# Reading a nanobody against a lipoprotein-sorting protein

The target is an outer membrane lipoprotein-sorting protein from Simiduia; the sequence used may be one domain of it.

Target sequence: MATRMLFAALALVAAPTFASGLSQSEARALCDTQVSERQADQSDFKFRRNSMSDYRRGVYTFMYNYRAQSAGDTVSRKVKCVIEKDGGAIQTLEVEAGRWNF

Starting nanobody, numbered sequentially along the chain: EVQLVESGGGLVQPGGSLRLSCTTSTSSLRIFAMGWYRQAPGKQRELVASIFSNGRTVYADSMKGRFTISRDNARNTVFLEMNNLTTEDTAVYYCNALLDDRDDEYSNYWGQGTQVTVSS

Predicted structure:
Amino acid sequence: MATRMLFAALALVAAPTFASGLSQSEARALCDTQVSERQADQSDFKFRRNSMSDYRRGVYTFMYNYRAQSAGDTVSRKVKCVIEKDGGAIQTLEVEAGRWNF
Amino acid sequence: EVQLVESGGGLVQPGGSLRLSCTTSTSSLRIFAMGWYRQAPGKQRELVASIFSNGRTVYADSMKGRFTISRDNARNTVFLEMNNLTTEDTAVYYCNALLDDRDDEYSNYWGQGTQVTVSS
Repeated sequence: MATRMLFAALALVAAPTFASGLSQSEARALCDTQVSERQADQSDFKFRRNSMSDYRRGVYTFMYNYRAQSAGDTVSRKVKCVIEKDGGAIQTLEVEAGRWNF
Repeated sequence: EVQLVESGGGLVQPGGSLRLSCTTSTSSLRIFAMGWYRQAPGKQRELVASIFSNGRTVYADSMKGRFTISRDNARNTVFLEMNNLTTEDTAVYYCNALLDDRDDEYSNYWGQGTQVTVSS
């Protein structure tokens, strides 16, 4: 009896019905939006579509550039975003002056 | 030049429902993603739900089963149906859009926000 209930519980856990995780472009979009939220002193964000990306063990790593307005000036920034494929949790979001050169 | 206009906020009792709308001034062909975010007093703005151009949706864990995002492409409008509301859902709700521009860029736009207040 206990053995049957354990197998039934394992079967229920082993058969998830949820959709697959984020695609690369969807995960990248979540990174972009989070950048715009955290950089409250900036506006008019223009994110470069071209990026370096890597995917390992359920985690995307993106490196990309954007430009924006800050105090009436155009600024250039580089981003590193580490985001989970499942659920879209951002592990790392680094924004610095400058550009990545691809 | 792109405008996002939110509506549908207001005062509602716990257990109640609201439907938020966000209309864009741009063609749905430019829209890569639209979404709802919220900011409660003293907190950072957080994702509620996003919908992508291919129709896929993403929800924050705390919104699962209570909130539904949908889109009417003909009207360039995104909706958020909010059910079984609690006082913890009190926040300003912001619409966000990420547009796929031809110059190999994504452009990001925020609405001005709509207040949702859940109070008895």

Every structure and outcome below is computed by a structure prediction model, and none has been checked by experiment.

## Trial 1: Y106P

Would you label the Y106P variant a gain, a loss, or neutral with respect to predicted binding? A loss, and a large one, so the parent sequence stays as it was. Tyr106 sits in CDR3, where its backbone pairs with the backbone of target Phe47 and its ring rests on target Arg49. With proline there, the model finds no binding pose it trusts. Proline has no aromatic ring to lay on the arginine, which may be part of the cost.

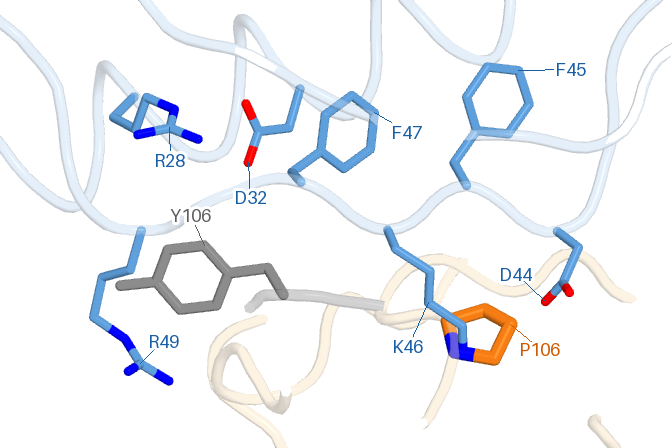
Y106P laid onto the earlier design's pose, with the old side chain gray, the new one orange and target residues including Phe47 and Arg49 blue. Each close-up shows one of several predicted models, with close polar atoms joined by dashes; some don't hold up in repeat predictions, and the text doesn't count them.

## Trial 2: D100P and Y106R

D100P with Y106R: keep or toss, on predicted binding? Toss; binding is expected to worsen. Both residues are in CDR3. Asp100 forms a salt bridge with target Arg49, and Pro100 makes no lasting contact. Arg106 keeps the backbone pairing with target Phe47 but loses the packing on Arg49 and lies near target Arg28. Two positive charges close together probably don't help. Nearby, Asp101 and Glu105 lose their backbone hydrogen bonds to Arg49. The two mutations came together, so their shares can't be separated.

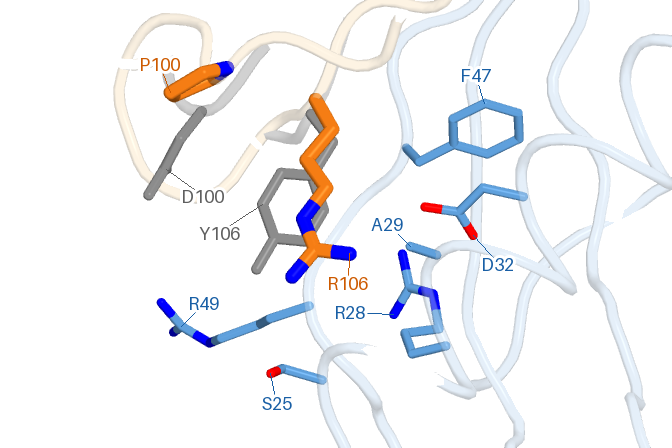
D100P and Y106R beside target residues including Arg28, Phe47 and Arg49.

## Trial 3: Y109W

With respect to the target, is the Y109W variant predicted to improve on the parent sequence? No, the two are roughly equal, and the parent stays. Tyr109, late in CDR3, only grazes target Lys46; Trp109 only grazes target Asp44. Neighboring Ser107 trades its hydrogen bond to Lys46 for packing on the same residue, and Leu98 no longer packs on target Asp32. One large aromatic replaces another at the edge of the contact, so a small effect seems reasonable.

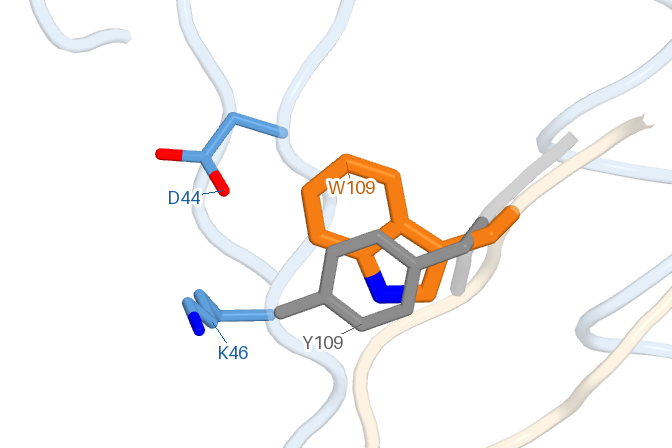
Y109W near target Asp44 and Lys46.

## Trial 4: F52W and Y106D

Gain, loss, or neutral: which label fits the variant carrying F52W and Y106D? Loss, with binding predicted to be far worse. Phe52, in CDR2, packs on target Glu26, while Tyr106 in CDR3 pairs with target Phe47 and covers target Arg49. The model settles on no reliable pose for the double variant, so there are no new contacts to compare. Nor can the damage be assigned to either mutation, though Y106D again removes the ring at 106.

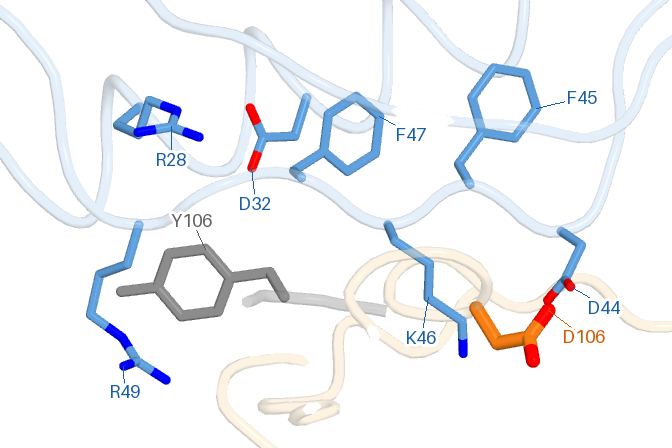
Y106D laid onto the earlier design's pose, near target Phe47 and Arg49.

## Trial 5: D104E and Y109H

Keep or toss D104E with Y109H? Either; predicted binding is about unchanged, and the parent sequence stays. Asp104, in CDR3, has a salt bridge and a backbone-to-backbone hydrogen bond with target Arg49, and Glu104 retains both. The negative charge is the same, which probably explains the tolerance. His109 has no lasting contact with the target, but Tyr109 had little to lose.

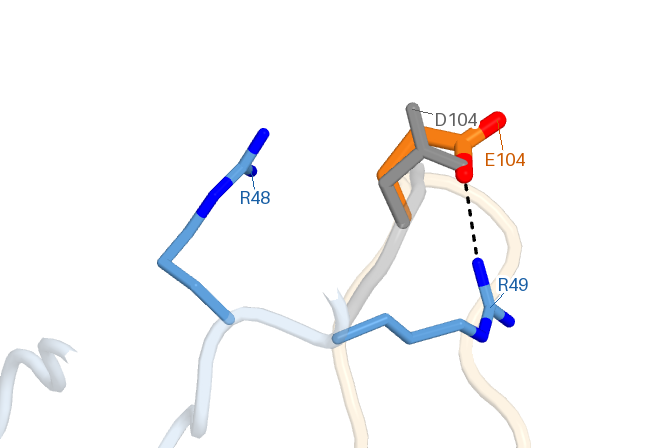
D104E beside target Arg48 and Arg49.

## Trial 6: L98P

Would the L98P variant be predicted to improve on the parent sequence? No, it is a large step backward. Leu98, in CDR3, packs on target Ala29 and Asp32, both on a helix. With Pro98 the model offers no pose to rely on, so the lost contacts can't be traced one by one. Proline is smaller and more rigid than leucine, and may fail to fill the same space.

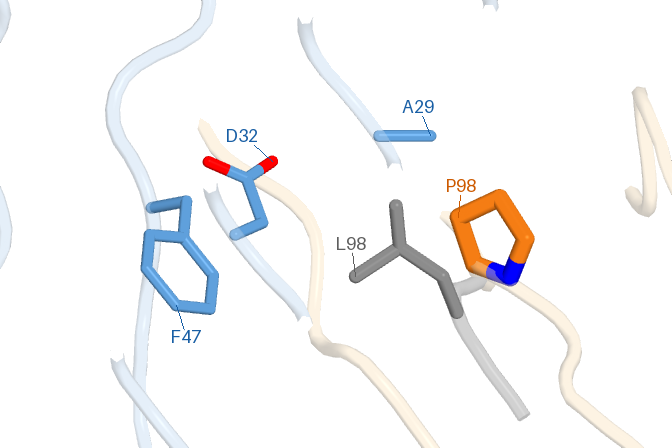
L98P near target Ala29, Asp32 and Phe47.

## Trial 7: S50Y and F52S

How would you label S50Y together with F52S: gain, loss, or neutral? Loss; binding is predicted to be far worse. Both positions lie in CDR2. Ser50 makes only slight contact with target Leu30, and Phe52 packs on target Glu26. The pair puts a bulky ring at 50 and takes one away at 52, and the model can't place the result with confidence. Which change matters more is unresolved.

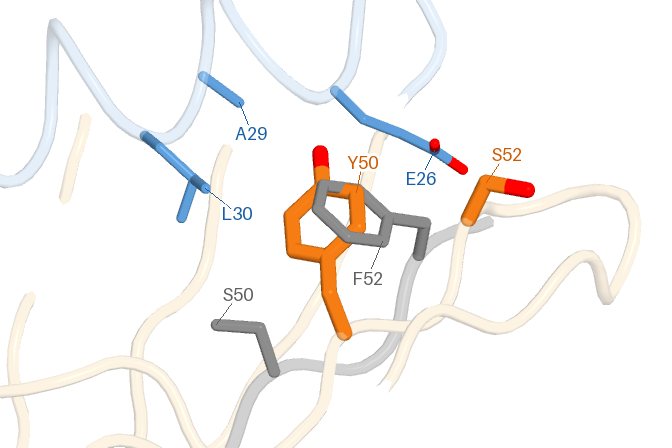
S50Y and F52S near target Glu26, Ala29 and Leu30.

## Trial 8: N108S

N108S: keep or toss, on predicted binding? Keep; binding is predicted to improve, and this variant becomes the parent sequence. Asn108, in CDR3, hydrogen-bonds to target Ser36 and packs on Ser36 and Phe47. Ser108 keeps the hydrogen bond but not the packing. The contact list has become shorter, so it doesn't explain the improvement. It does suggest that a small polar side chain is enough here.

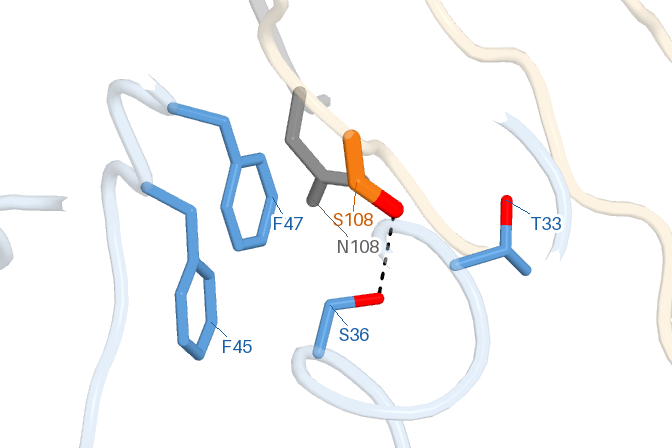
N108S near target Thr33, Ser36, Phe45 and Phe47.

## Trial 9: S50I

Is the S50I variant predicted to be better than the parent sequence? No, it is a step backward. Ser50 in CDR2 brushes target Leu30, and Ile50 does no more than that. A greasy residue facing a leucine might look promising, yet the added bulk gains no real packing. The contacts are otherwise silent about why binding should worsen.

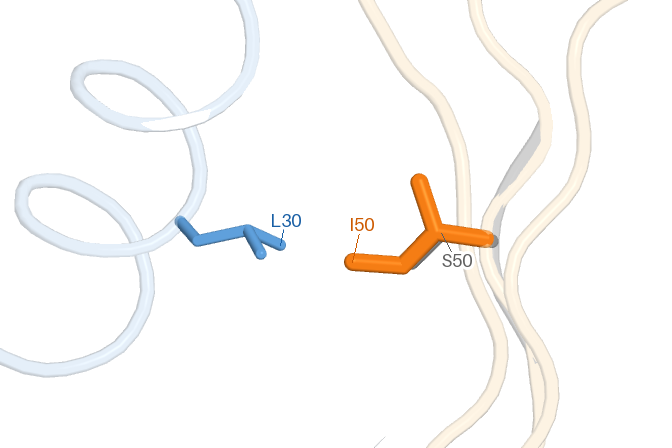
S50I near target Leu30, with the old binder laid onto the new pose.

## Trial 10: R56K and Y106D

What label suits R56K with Y106D: gain, loss, or neutral? Loss; binding is predicted to worsen. Arg56, in CDR2, hydrogen-bonds to the backbone of target Gly21 and both packs on and forms a salt bridge with target Glu26. Lys56 does all of this too. In CDR3, Asp106 keeps the backbone pairing with target Phe47 and forms a salt bridge with target Arg49, but the ring's packing is gone and target Asp32 is close by. That repulsion may contribute, though the mutations were not tested separately.

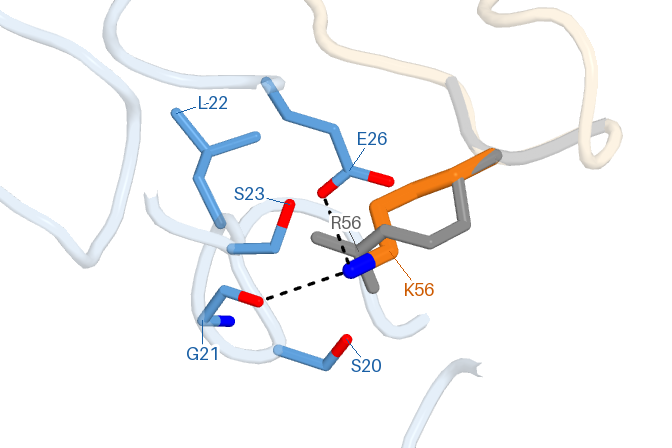
R56K near target residues including Gly21 and Glu26, with the old binder laid onto the new pose.

## Trial 11: R56D and E105D

Keep or toss R56D with E105D? Keep; binding is predicted to be far better, and the pair enters the parent sequence. At 56, in CDR2, the salt bridge with target Glu26 is lost, and Asp56 now packs on Glu26 with two negative charges close together. That would normally look unfavorable. At 105, in CDR3, Asp keeps Glu's salt bridges with target Arg48 and Arg67, its packing on Lys46, Phe47 and Arg48, and its backbone hydrogen bond to Arg49. These contacts don't explain so large a gain, and neither mutation can claim it.

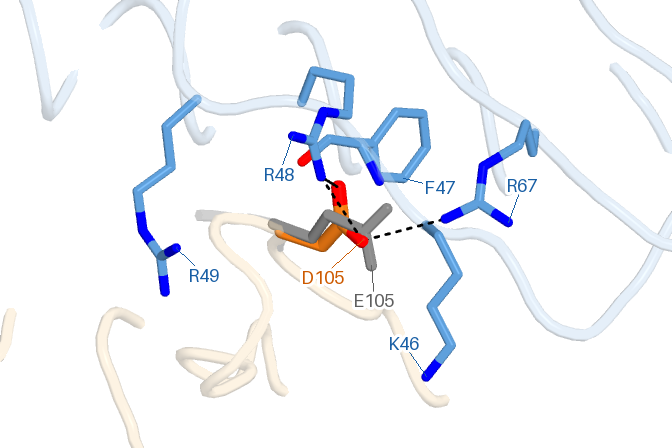
E105D among target Lys46, Phe47, Arg48, Arg49 and Arg67.

## Trial 12: D101N and S108R

Is the variant with D101N and S108R predicted to improve on the parent sequence? No, it falls far behind. Both residues are in CDR3. Asp101 has a salt bridge with target Lys46 and a backbone hydrogen bond to target Arg49; Ser108 hydrogen-bonds to target Ser36. The model finds no dependable pose for the variant. Asn101 gives up a negative charge that suited Lys46, while Arg108 is much larger than serine, and either could be at fault.

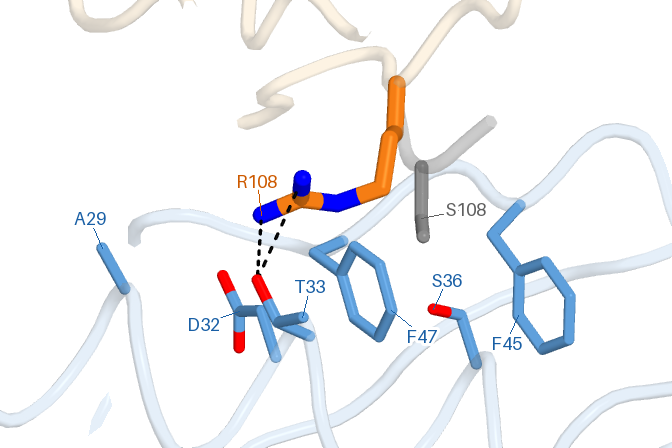
S108R near target residues including Thr33, Ser36 and Phe47.

## Trial 13: D100L

Gain, loss, or neutral for D100L? Neutral; predicted binding is about the same, and the parent sequence is kept. Asp100's salt bridge with target Arg49 gives way to Leu100 packing on that arginine. Backbone hydrogen bonds to Arg49 from Asp101, Asp104 and Asp105 disappear, while Tyr106 gains packing on target Phe47. The new packing may offset what is lost.

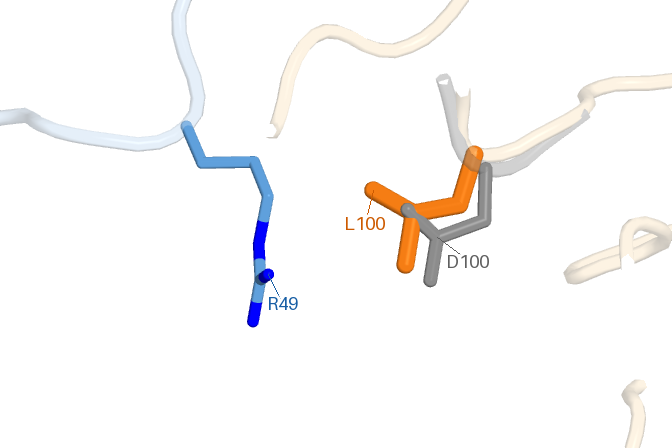
D100L beside target Arg49.

## Trial 14: D56W

D56W: keep or toss, on predicted binding? Toss; binding is predicted to be far worse. Asp56 in CDR2 packs on target Glu26 despite their matching charges. With Trp56 no trustworthy pose emerges. The ring is far larger than aspartate's side chain and may simply not fit here.

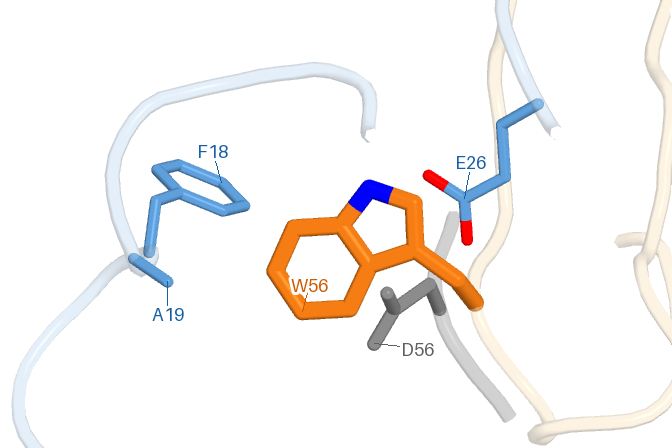
D56W near target Phe18, Ala19 and Glu26.

## Trial 15: D56P

Does D56P look like a predicted improvement on the parent sequence? No, it is a large step backward. Pro56 still packs on target Glu26, and the like charges are no longer an issue. Nearby, though, Val58 loses its packing on target Gly87. That one loss seems too small to account for the drop; proline's rigidity may also disturb CDR2.

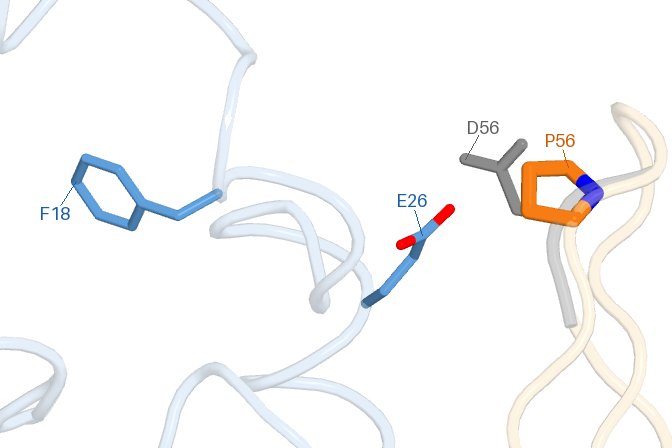
D56P near target Phe18 and Glu26.

## Trial 16: D105K and S107K

Which label fits D105K with S107K: gain, loss, or neutral? Loss; binding is predicted to be far worse. In CDR3, Lys105 still packs on target Lys46, Phe47 and Arg48, but the salt bridges with Arg48 and Arg67 vanish, as does the backbone hydrogen bond to Arg49. Ser107 had hydrogen bonds to Lys46 and to the backbone of Phe45. Lys107 instead forms a salt bridge with target Asp44 and sits near Lys46. Adding positive charge to a positively charged strand is a likely reason, though the shares remain unknown.

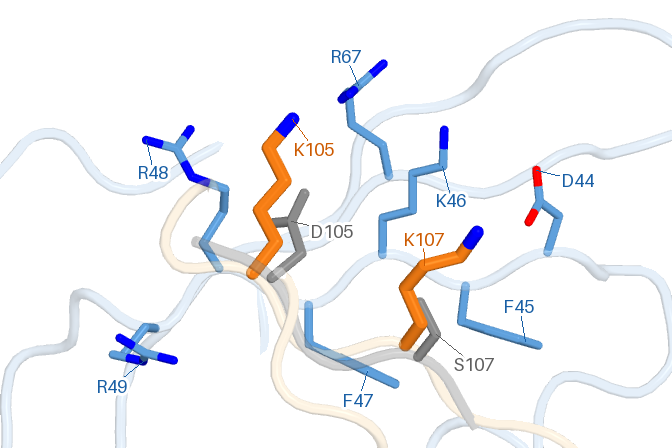
D105K and S107K among target residues including Asp44, Lys46, Arg48 and Arg67.

## Trial 17: L98I and Y109W

Keep or toss L98I with Y109W? Keep; binding is predicted to improve, and both mutations are carried forward. In CDR3, Leu98 packs on target Ala29 and Asp32, whereas Ile98 packs on Ala29 and Thr33. Trp109 adds a faint touch on target Asp44. Asp101 gains packing on Lys46 but loses its backbone hydrogen bond to Arg49, and Ser107 loses its hydrogen bond to Lys46. Exchanging a charged neighbor for Thr33 may suit a greasy side chain. Y109W alone was neutral in an earlier parent, which hints at L98I without proving it.

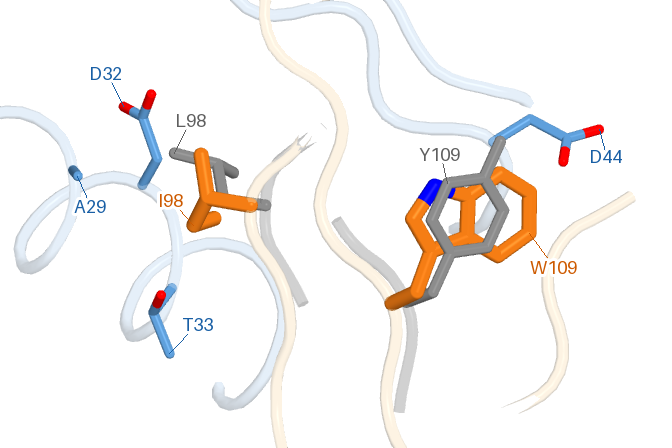
L98I and Y109W near target Ala29, Asp32, Thr33 and Asp44.

## What this target wants from a binder

The best design overall is this last one, carrying R56D, L98I, E105D, N108S and Y109W, and it is predicted to bind far better than the start.

Final sequence: EVQLVESGGGLVQPGGSLRLSCTTSTSSLRIFAMGWYRQAPGKQRELVASIFSNGDTVYADSMKGRFTISRDNARNTVFLEMNNLTTEDTAVYYCNAILDDRDDDYSSWWGQGTQVTVSS

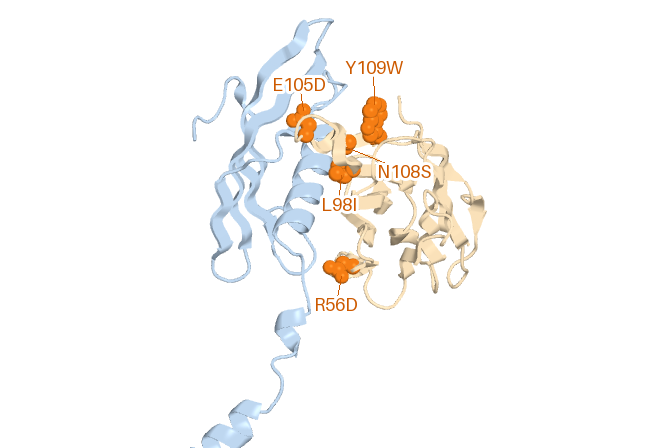
The whole final complex, target pale blue and binder pale orange, with the side chains that differ from the start as orange spheres.

The predictions favor an acidic CDR3 against the target's basic strand, Lys46 to Arg49. Position 105 wants a negative charge for Arg48 and Arg67; lysine there, tested alongside S107K, goes with a large loss. Position 104 accepts either acid. Position 100 is more forgiving, since leucine matches aspartate.

Position 106 favors tyrosine: proline alone fails badly, and arginine and aspartate appear only in weaker variants, always with a second mutation. Position 98 wants a branched greasy side chain against the helix at Ala29, not proline. Position 108 favors a small polar residue that reaches Ser36; arginine was tried only alongside D101N, and fared badly. Position 109 matters little by itself.

In CDR2, position 50 is best left as serine, and Phe52 is best kept, though its replacements were never tested alone. Aspartate at 56 belongs to the best design, while tryptophan and proline are predicted to be far worse there. Why aspartate suits a spot beside Glu26 remains unexplained.